Researcher: The target is the lipoprotein-releasing system ATP-binding protein LolD: MAEILRAENIKKVIRGYEILKGISLSVKKGEFVSIIGASGSGKSTLLYILGLLDAPTEGKVFLEGKEVDYTNEKELSLLRNRKLGFVFQFHYLIPELTALENVIVPMLKMGKPKKEAKERGEYLLSELGLGDKLSRKPYELSGGEQQRVAIARALANEPILLFADEPTGNLDSANTKRVMDIFLKINEGGTSIVMVTHERELAELTHRTLEMKDGKVVGEITRV

The starting nanobody, numbered sequentially like the target, is: QVQLQESGGGLVQSGGSLRLSCAASRNIEKFYSLGWYRQAPGNQRELVASIFDSGSPFYVDSVKGRFTISRDIAENTVYLQMNSLNPEDTAVYYCKGLEISKGKRVTYWGKGTQVTVSS

Folding the sequences together gives this model.
Amino acid sequence: MAEILRAENIKKVIRGYEILKGISLSVKKGEFVSIIGASGSGKSTLLYILGLLDAPTEGKVFLEGKEVDYTNEKELSLLRNRKLGFVFQFHYLIPELTALENVIVPMLKMGKPKKEAKERGEYLLSELGLGDKLSRKPYELSGGEQQRVAIARALANEPILLFADEPTGNLDSANTKRVMDIFLKINEGGTSIVMVTHERELAELTHRTLEMKDGKVVGEITRV
Amino acid sequence: QVQLQESGGGLVQSGGSLRLSCAASRNIEKFYSLGWYRQAPGNQRELVASIFDSGSPFYVDSVKGRFTISRDIAENTVYLQMNSLNPEDTAVYYCKGLEISKGKRVTYWGKGTQVTVSS
Repeated sequence: MAEILRAENIKKVIRGYEILKGISLSVKKGEFVSIIGASGSGKSTLLYILGLLDAPTEGKVFLEGKEVDYTNEKELSLLRNRKLGFVFQFHYLIPELTALENVIVPMLKMGKPKKEAKERGEYLLSELGLGDKLSRKPYELSGGEQQRVAIARALANEPILLFADEPTGNLDSANTKRVMDIFLKINEGGTSIVMVTHERELAELTHRTLEMKDGKVVGEITRV
Repeated sequence: QVQLQESGGGLVQSGGSLRLSCAASRNIEKFYSLGWYRQAPGNQRELVASIFDSGSPFYVDSVKGRFTISRDIAENTVYLQMNSLNPEDTAVYYCKGLEISKGKRVTYWGKGTQVTVSS
């Protein structure tokens, strides 16, 4: 399979402490990769660097074979908006916007006509079981529904790669199963996913798992 | 042990049609998704189409409008109707089954069936 993302010798130093100690990895097109580890292992720090949300202290990241220039904020912003999707433990929905309005924000930033953005947003929310809640604001939605709105937003610009940081960490068992089913459908439709979690049971649903400890990858399991 | 057996491959002229079948040794309602992948010489195996447990299909752009995935639960069979074939569709076609069993991903592959489209 062709590589969609490659990281070479990623190091990160924060306030004098080495959080990441030289990590190399790759993600293939269509892969669902999980990164597990204890709190403080560096897994979220790595995810944010891979997702172009934070710069490494040393090392390189390649997206679709092209080296990312972390000093060029305009290019980073364009790449994030056009190529990448993000789902966080805390959904960060804009509380003043409806579910539909939250989903279309990334498309409007890209310059998509409002009518087309609304049609796409309605489609995505309907596919996630929220077709009757388009006009609801975040406080009118359950935590599981809020997270599904965040997933729809992450899919809005048809990203090639989805990053998820503890996407079920605030959800009960039923909603965790629902969100993971959504990720499996997205992945079976060809989207690559990198998910950080401390829940080993969720990692069993992914093609490959990287275990992190003290800023290093210490294990790898492949399931395909 | 789940077995997937493809059939229906062969040689067809450009513009022609073929229907692939994938017979499963287990009730196909147990699969989270069933799908077709293909591999041309020198290329990596790539997704063509999937059908999810809901009955919802997915197609890659290069086959949309030409290919239809369907299933027959009573026959434990998934189908790929391939219309308007062109030489670029020449490949070995594989059936894939994905099962989520006790919270774990389990993937099954068929042995493949050759499709050859002559110009």

Every structure and binding outcome here is computed rather than measured.

The first candidate combines F52R, I100Y, G103T and R105K. Binder F52 rests against target K185 and E188, I100 against L184 and L205, and G103 grazes E201, E204 and L205. Binder R105 forms a salt bridge with target E188 and hydrogen-bonds to N187, H207 and the backbone of E204 and L205. What happens?

Modeller: The combination is expected to reduce affinity, so the starting design remains the parent sequence. No reliable binding arrangement emerges, and no single mutation can be blamed.

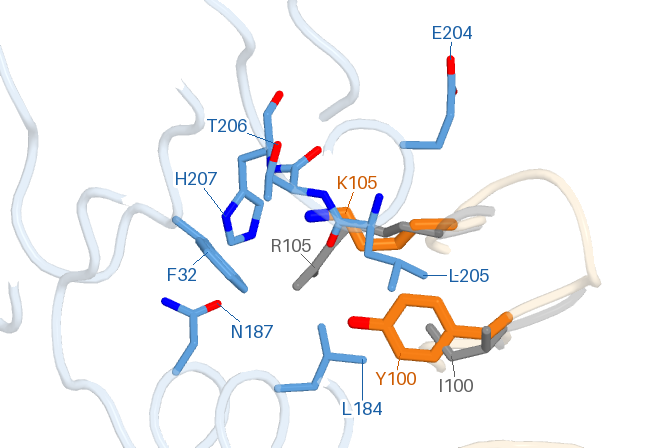
R105K and I100Y overlaid on the parent's pose near target L184, E204, L205 and H207, with old side chains gray, new ones orange and target residues blue. Here and below, any dashes link polar atoms that lie close in one sampled model; a bond that most other predictions lack is treated as absent in the text.

Researcher: What about Y32N? This CDR1 tyrosine lies against target L184 and K185 and hydrogen-bonds to the backbone of D181 and K185.

Modeller: It is expected to reduce affinity and is dropped. The nanobody's placement becomes uncertain. Asparagine can hydrogen-bond, but is probably too small to cover the helix as a ring does.

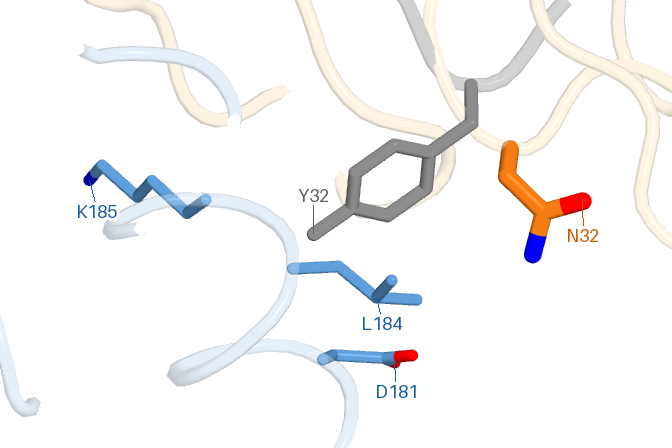
Y32N beside target D181, L184 and K185.

Researcher: In CDR3, L98 leans on target E188. How does L98N fare?

Modeller: Affinity is predicted to stay about level, so the parent stands. N98 hydrogen-bonds to E188, and binder D53 gains a salt bridge with target K185. However, binder Y32 loses its backbone hydrogen bonds and its packing with K185, so gains and losses may cancel.

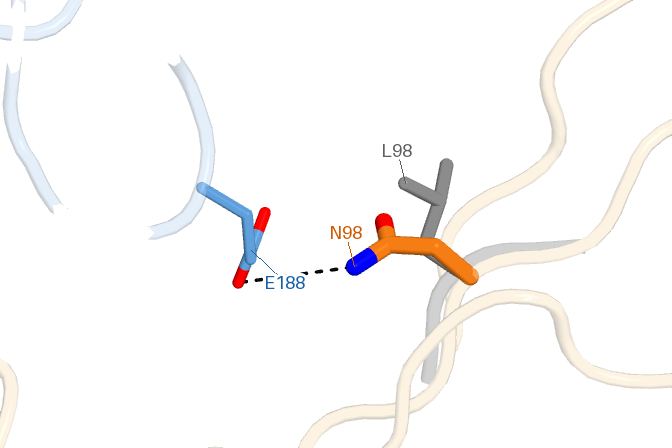
L98N beside target E188.

Researcher: And L98I, at that same contact with target E188?

Modeller: Reduced affinity is expected, with no dependable pose, and leucine stays. Since asparagine is tolerated, shape may matter more than hydrophobicity: isoleucine branches closer to the backbone than either of the others.

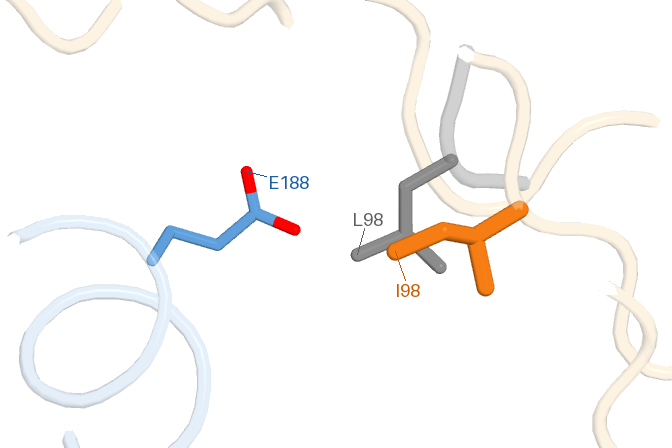
L98I near target E188.

Researcher: What does F52E do to the CDR2 ring that rests on target K185 and E188?

Modeller: The prediction is lower affinity, so phenylalanine stays. The complex is too uncertain to read, but glutamate plausibly sacrifices a broad packing surface while bringing negative charge toward E188.

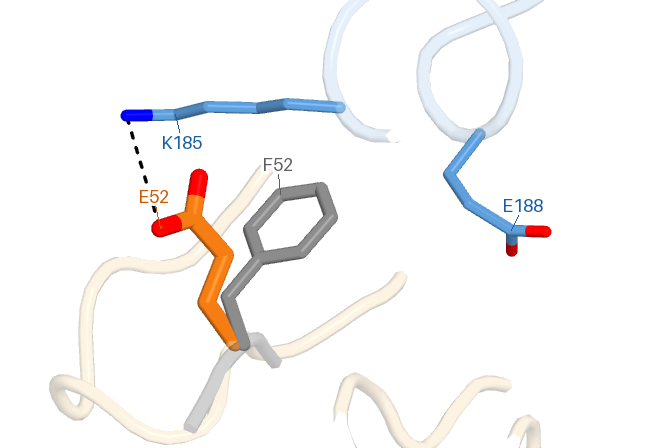
F52E with target K185 and E188.

Researcher: Binder K96 forms a salt bridge with target E188. What follows from K96T?

Modeller: That is expected to reduce affinity too, and is set aside. No convincing pose is found. Short, neutral threonine cannot replace the charge pairing, which is the likely cost.

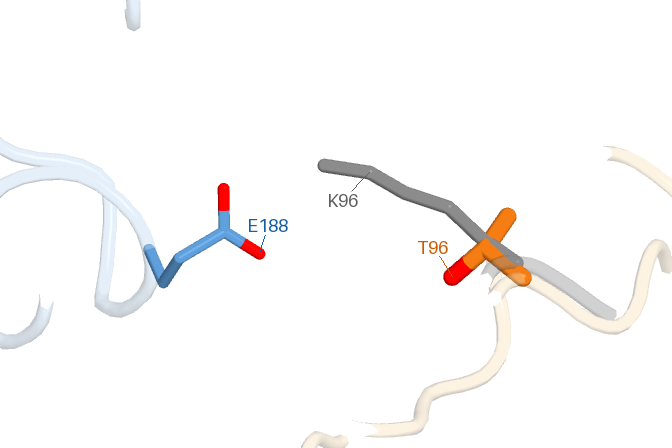
K96T overlaid on the parent's pose beside target E188.

Researcher: How about F58K? This CDR2 phenylalanine sits against target G189.

Modeller: It is expected to enhance affinity greatly, and becomes the parent sequence. K58 still touches G189. Binder Y32 gains packing and another hydrogen bond with target D181, while losing its bond to the K185 backbone. Positive charge might suit the neighborhood of E188, but K58 shows no salt bridge, and the contacts leave the size of the gain unexplained.

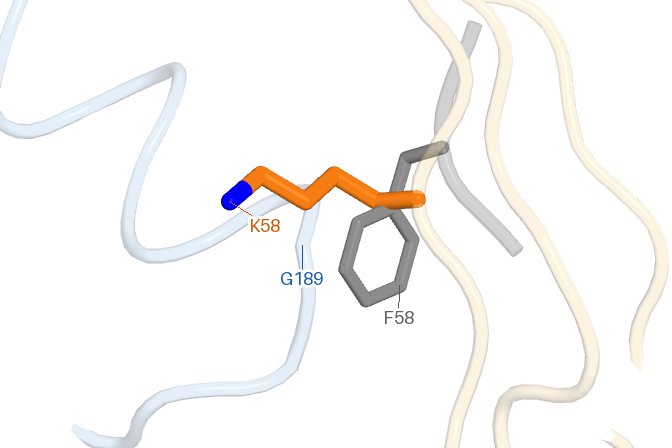
F58K against target G189.

Researcher: What about R105K alone? In this parent, binder R105 pairs with target E188, lies against L205 and H207, and hydrogen-bonds to H207 and the backbone of E204 and L205.

Modeller: A large reduction in affinity is expected, so arginine stays. K105 keeps the L205 packing and H207 hydrogen bond, but loses the salt bridge, the backbone bonds and the H207 packing. Binder I100 also leaves target L184. Charge alone seems insufficient: arginine's longer reach and flat guanidinium group can engage several partners at once.

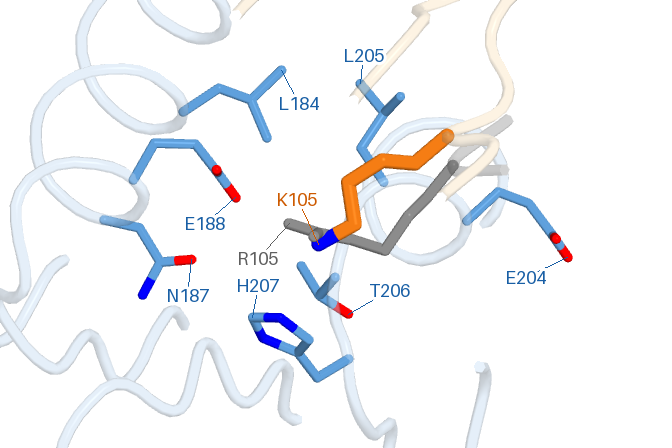
R105K among target E188, E204, L205 and H207.

Researcher: Binder S54, in CDR2, has no consistent contact with the target. What does S54D change?

Modeller: Predicted affinity hardly moves, and the mutation is not kept. D54 only brushes target K185, probably too loosely for the opposite charges to help.

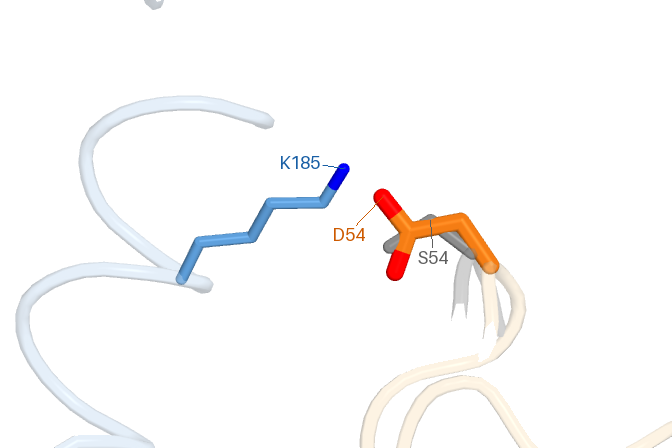
S54D near target K185.

Researcher: And P57T? That CDR2 proline also makes no lasting target contact.

Modeller: It is expected to leave affinity essentially unchanged, so the parent stands. Threonine stays clear of the target too, and the loop apparently tolerates losing proline's rigidity.

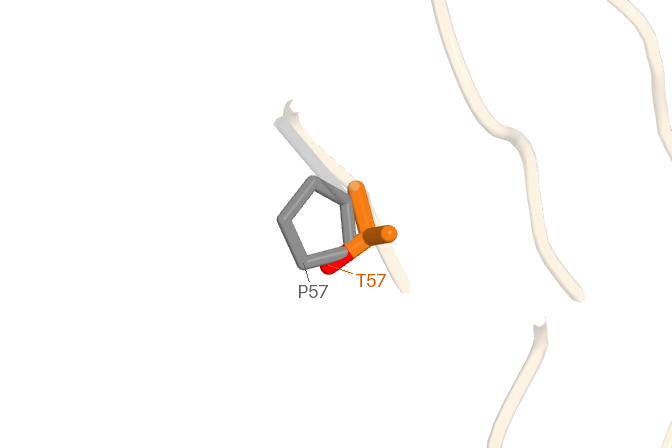
P57T, with no target residue close enough to draw.

Researcher: Binder Y32 now lies across target D181, L184 and K185, hydrogen-bonding to D181. What does Y32F do?

Modeller: It is expected to enhance affinity, and joins F58K in the parent sequence. F32 retains the packing without the hydrogen bonds. Together with Y32N, this suggests that the ring is what matters. The hydroxyl may not repay the cost of shedding water.

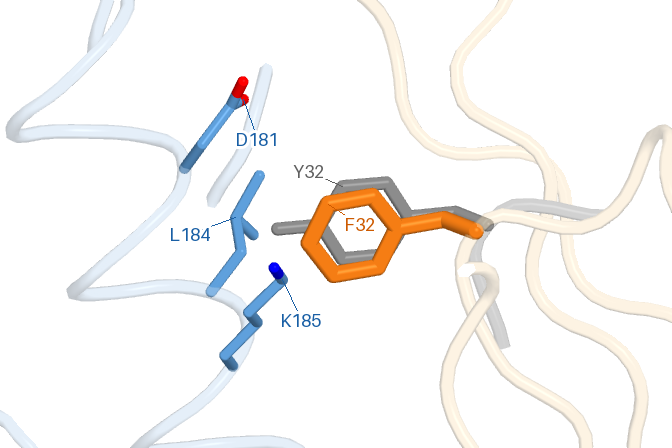
Y32F against target D181, L184 and K185.

Researcher: Next come D53S, S101I, K104R and T107D together. Binder D53 grazes target K185, S101 has no regular partner, K104 rests on E204, and T107 hydrogen-bonds to the V224 backbone. How do they fare?

Modeller: Enhanced affinity is expected, and all four enter the parent sequence. S53 and I101 make no persistent target contact, R104 still rests on E204, and binder R105 adds packing with target T206. D107 loses the V224 bond and sits near the like-charged E188, normally a drawback. These contacts do not clearly explain the gain, and no mutation can be credited individually.

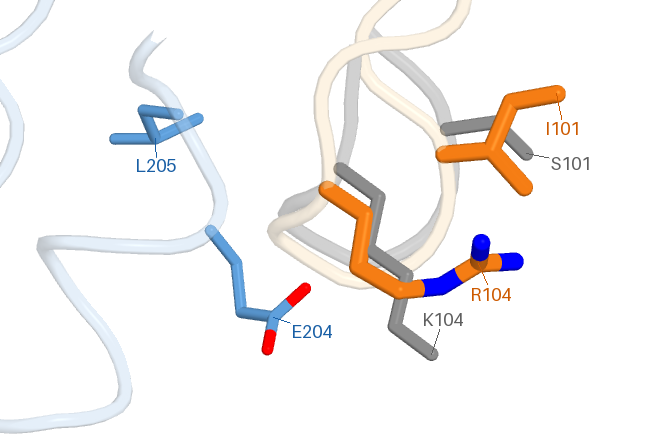
K104R and S101I near target E204 and L205.

Researcher: What about F32D, S33H, L98K and R105Y? Binder F32 covers target D181, L184 and K185, S33 hydrogen-bonds to E188, and L98 leans on it. Binder R105 links E188 with target E204 through H207.

Modeller: This set is expected to reduce affinity sharply and is discarded. No trustworthy pose remains. Losing both the ring at 32 and the arginine is a plausible cause, though the effects cannot be separated.

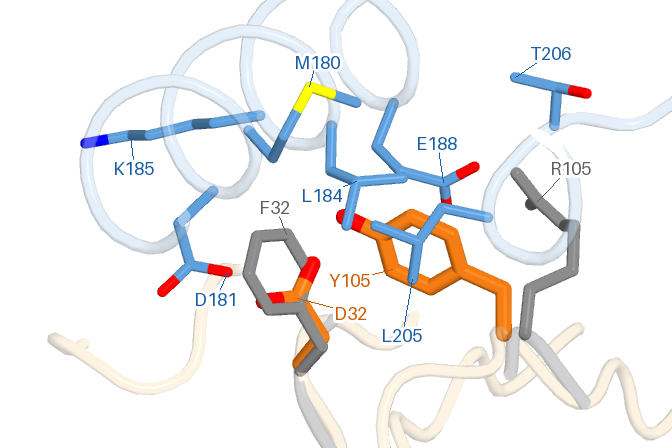
R105Y and F32D overlaid on the parent's pose near target D181, L184, K185, E188 and L205.

Researcher: And F32V, S33H, K58N and R105L? Binder F32, S33 and R105 have those same contacts, while K58 touches target G189.

Modeller: Here too, affinity is expected to fall steeply, and the parent is retained. The binding mode is unresolved. Valine offers less surface than a ring, leucine cannot form a salt bridge, and asparagine removes the charge at 58. Any of these, or the bulkier histidine, could contribute.

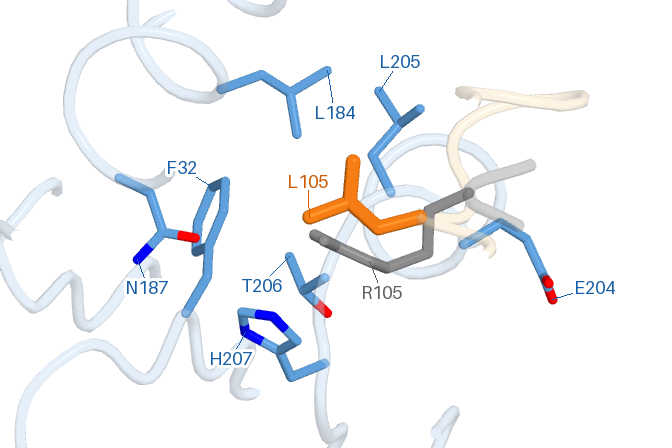
R105L overlaid on the parent's pose near target E204, L205, T206 and H207.

Researcher: Which design comes out best overall?

Modeller: The one carrying Y32F, D53S, F58K, S101I, K104R and T107D. It has a confidently modelled interface and is expected to bind far more strongly than the start: QVQLQESGGGLVQSGGSLRLSCAASRNIEKFFSLGWYRQAPGNQRELVASIFSSGSPKYVDSVKGRFTISRDIAENTVYLQMNSLNPEDTAVYYCKGLEIIKGRRVDYWGKGTQVTVSS

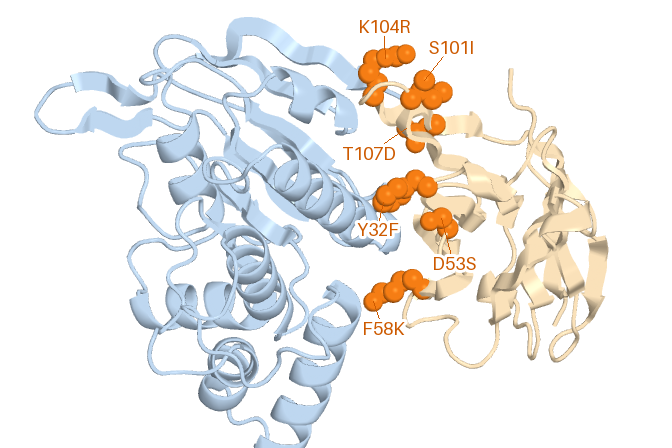
The final complex, with the target pale blue, the binder pale orange and side chains that differ from the start as orange spheres.

Researcher: What does this target want from a binder?

Modeller: The predictions favor surrounding target E188 with salt bridges from binder K96 and R105, hydrogen bonds from S33 and S50, and packing from F52 and L98. Arginine at 105 also holds the target's E204 to H207 stretch. They favor phenylalanine at binder 32 over target D181, L184 and K185, and lysine at 58 beside G189. Binder I100 supplies hydrophobic contact with target L184 and L205, while framework Q44 meets M1 and A2 and L47 meets G189, though none of these is tested alone.

The modelled results argue against a small polar residue at binder 32, an acid at 52, threonine at 96, isoleucine at 98, and replacing R105, even with lysine.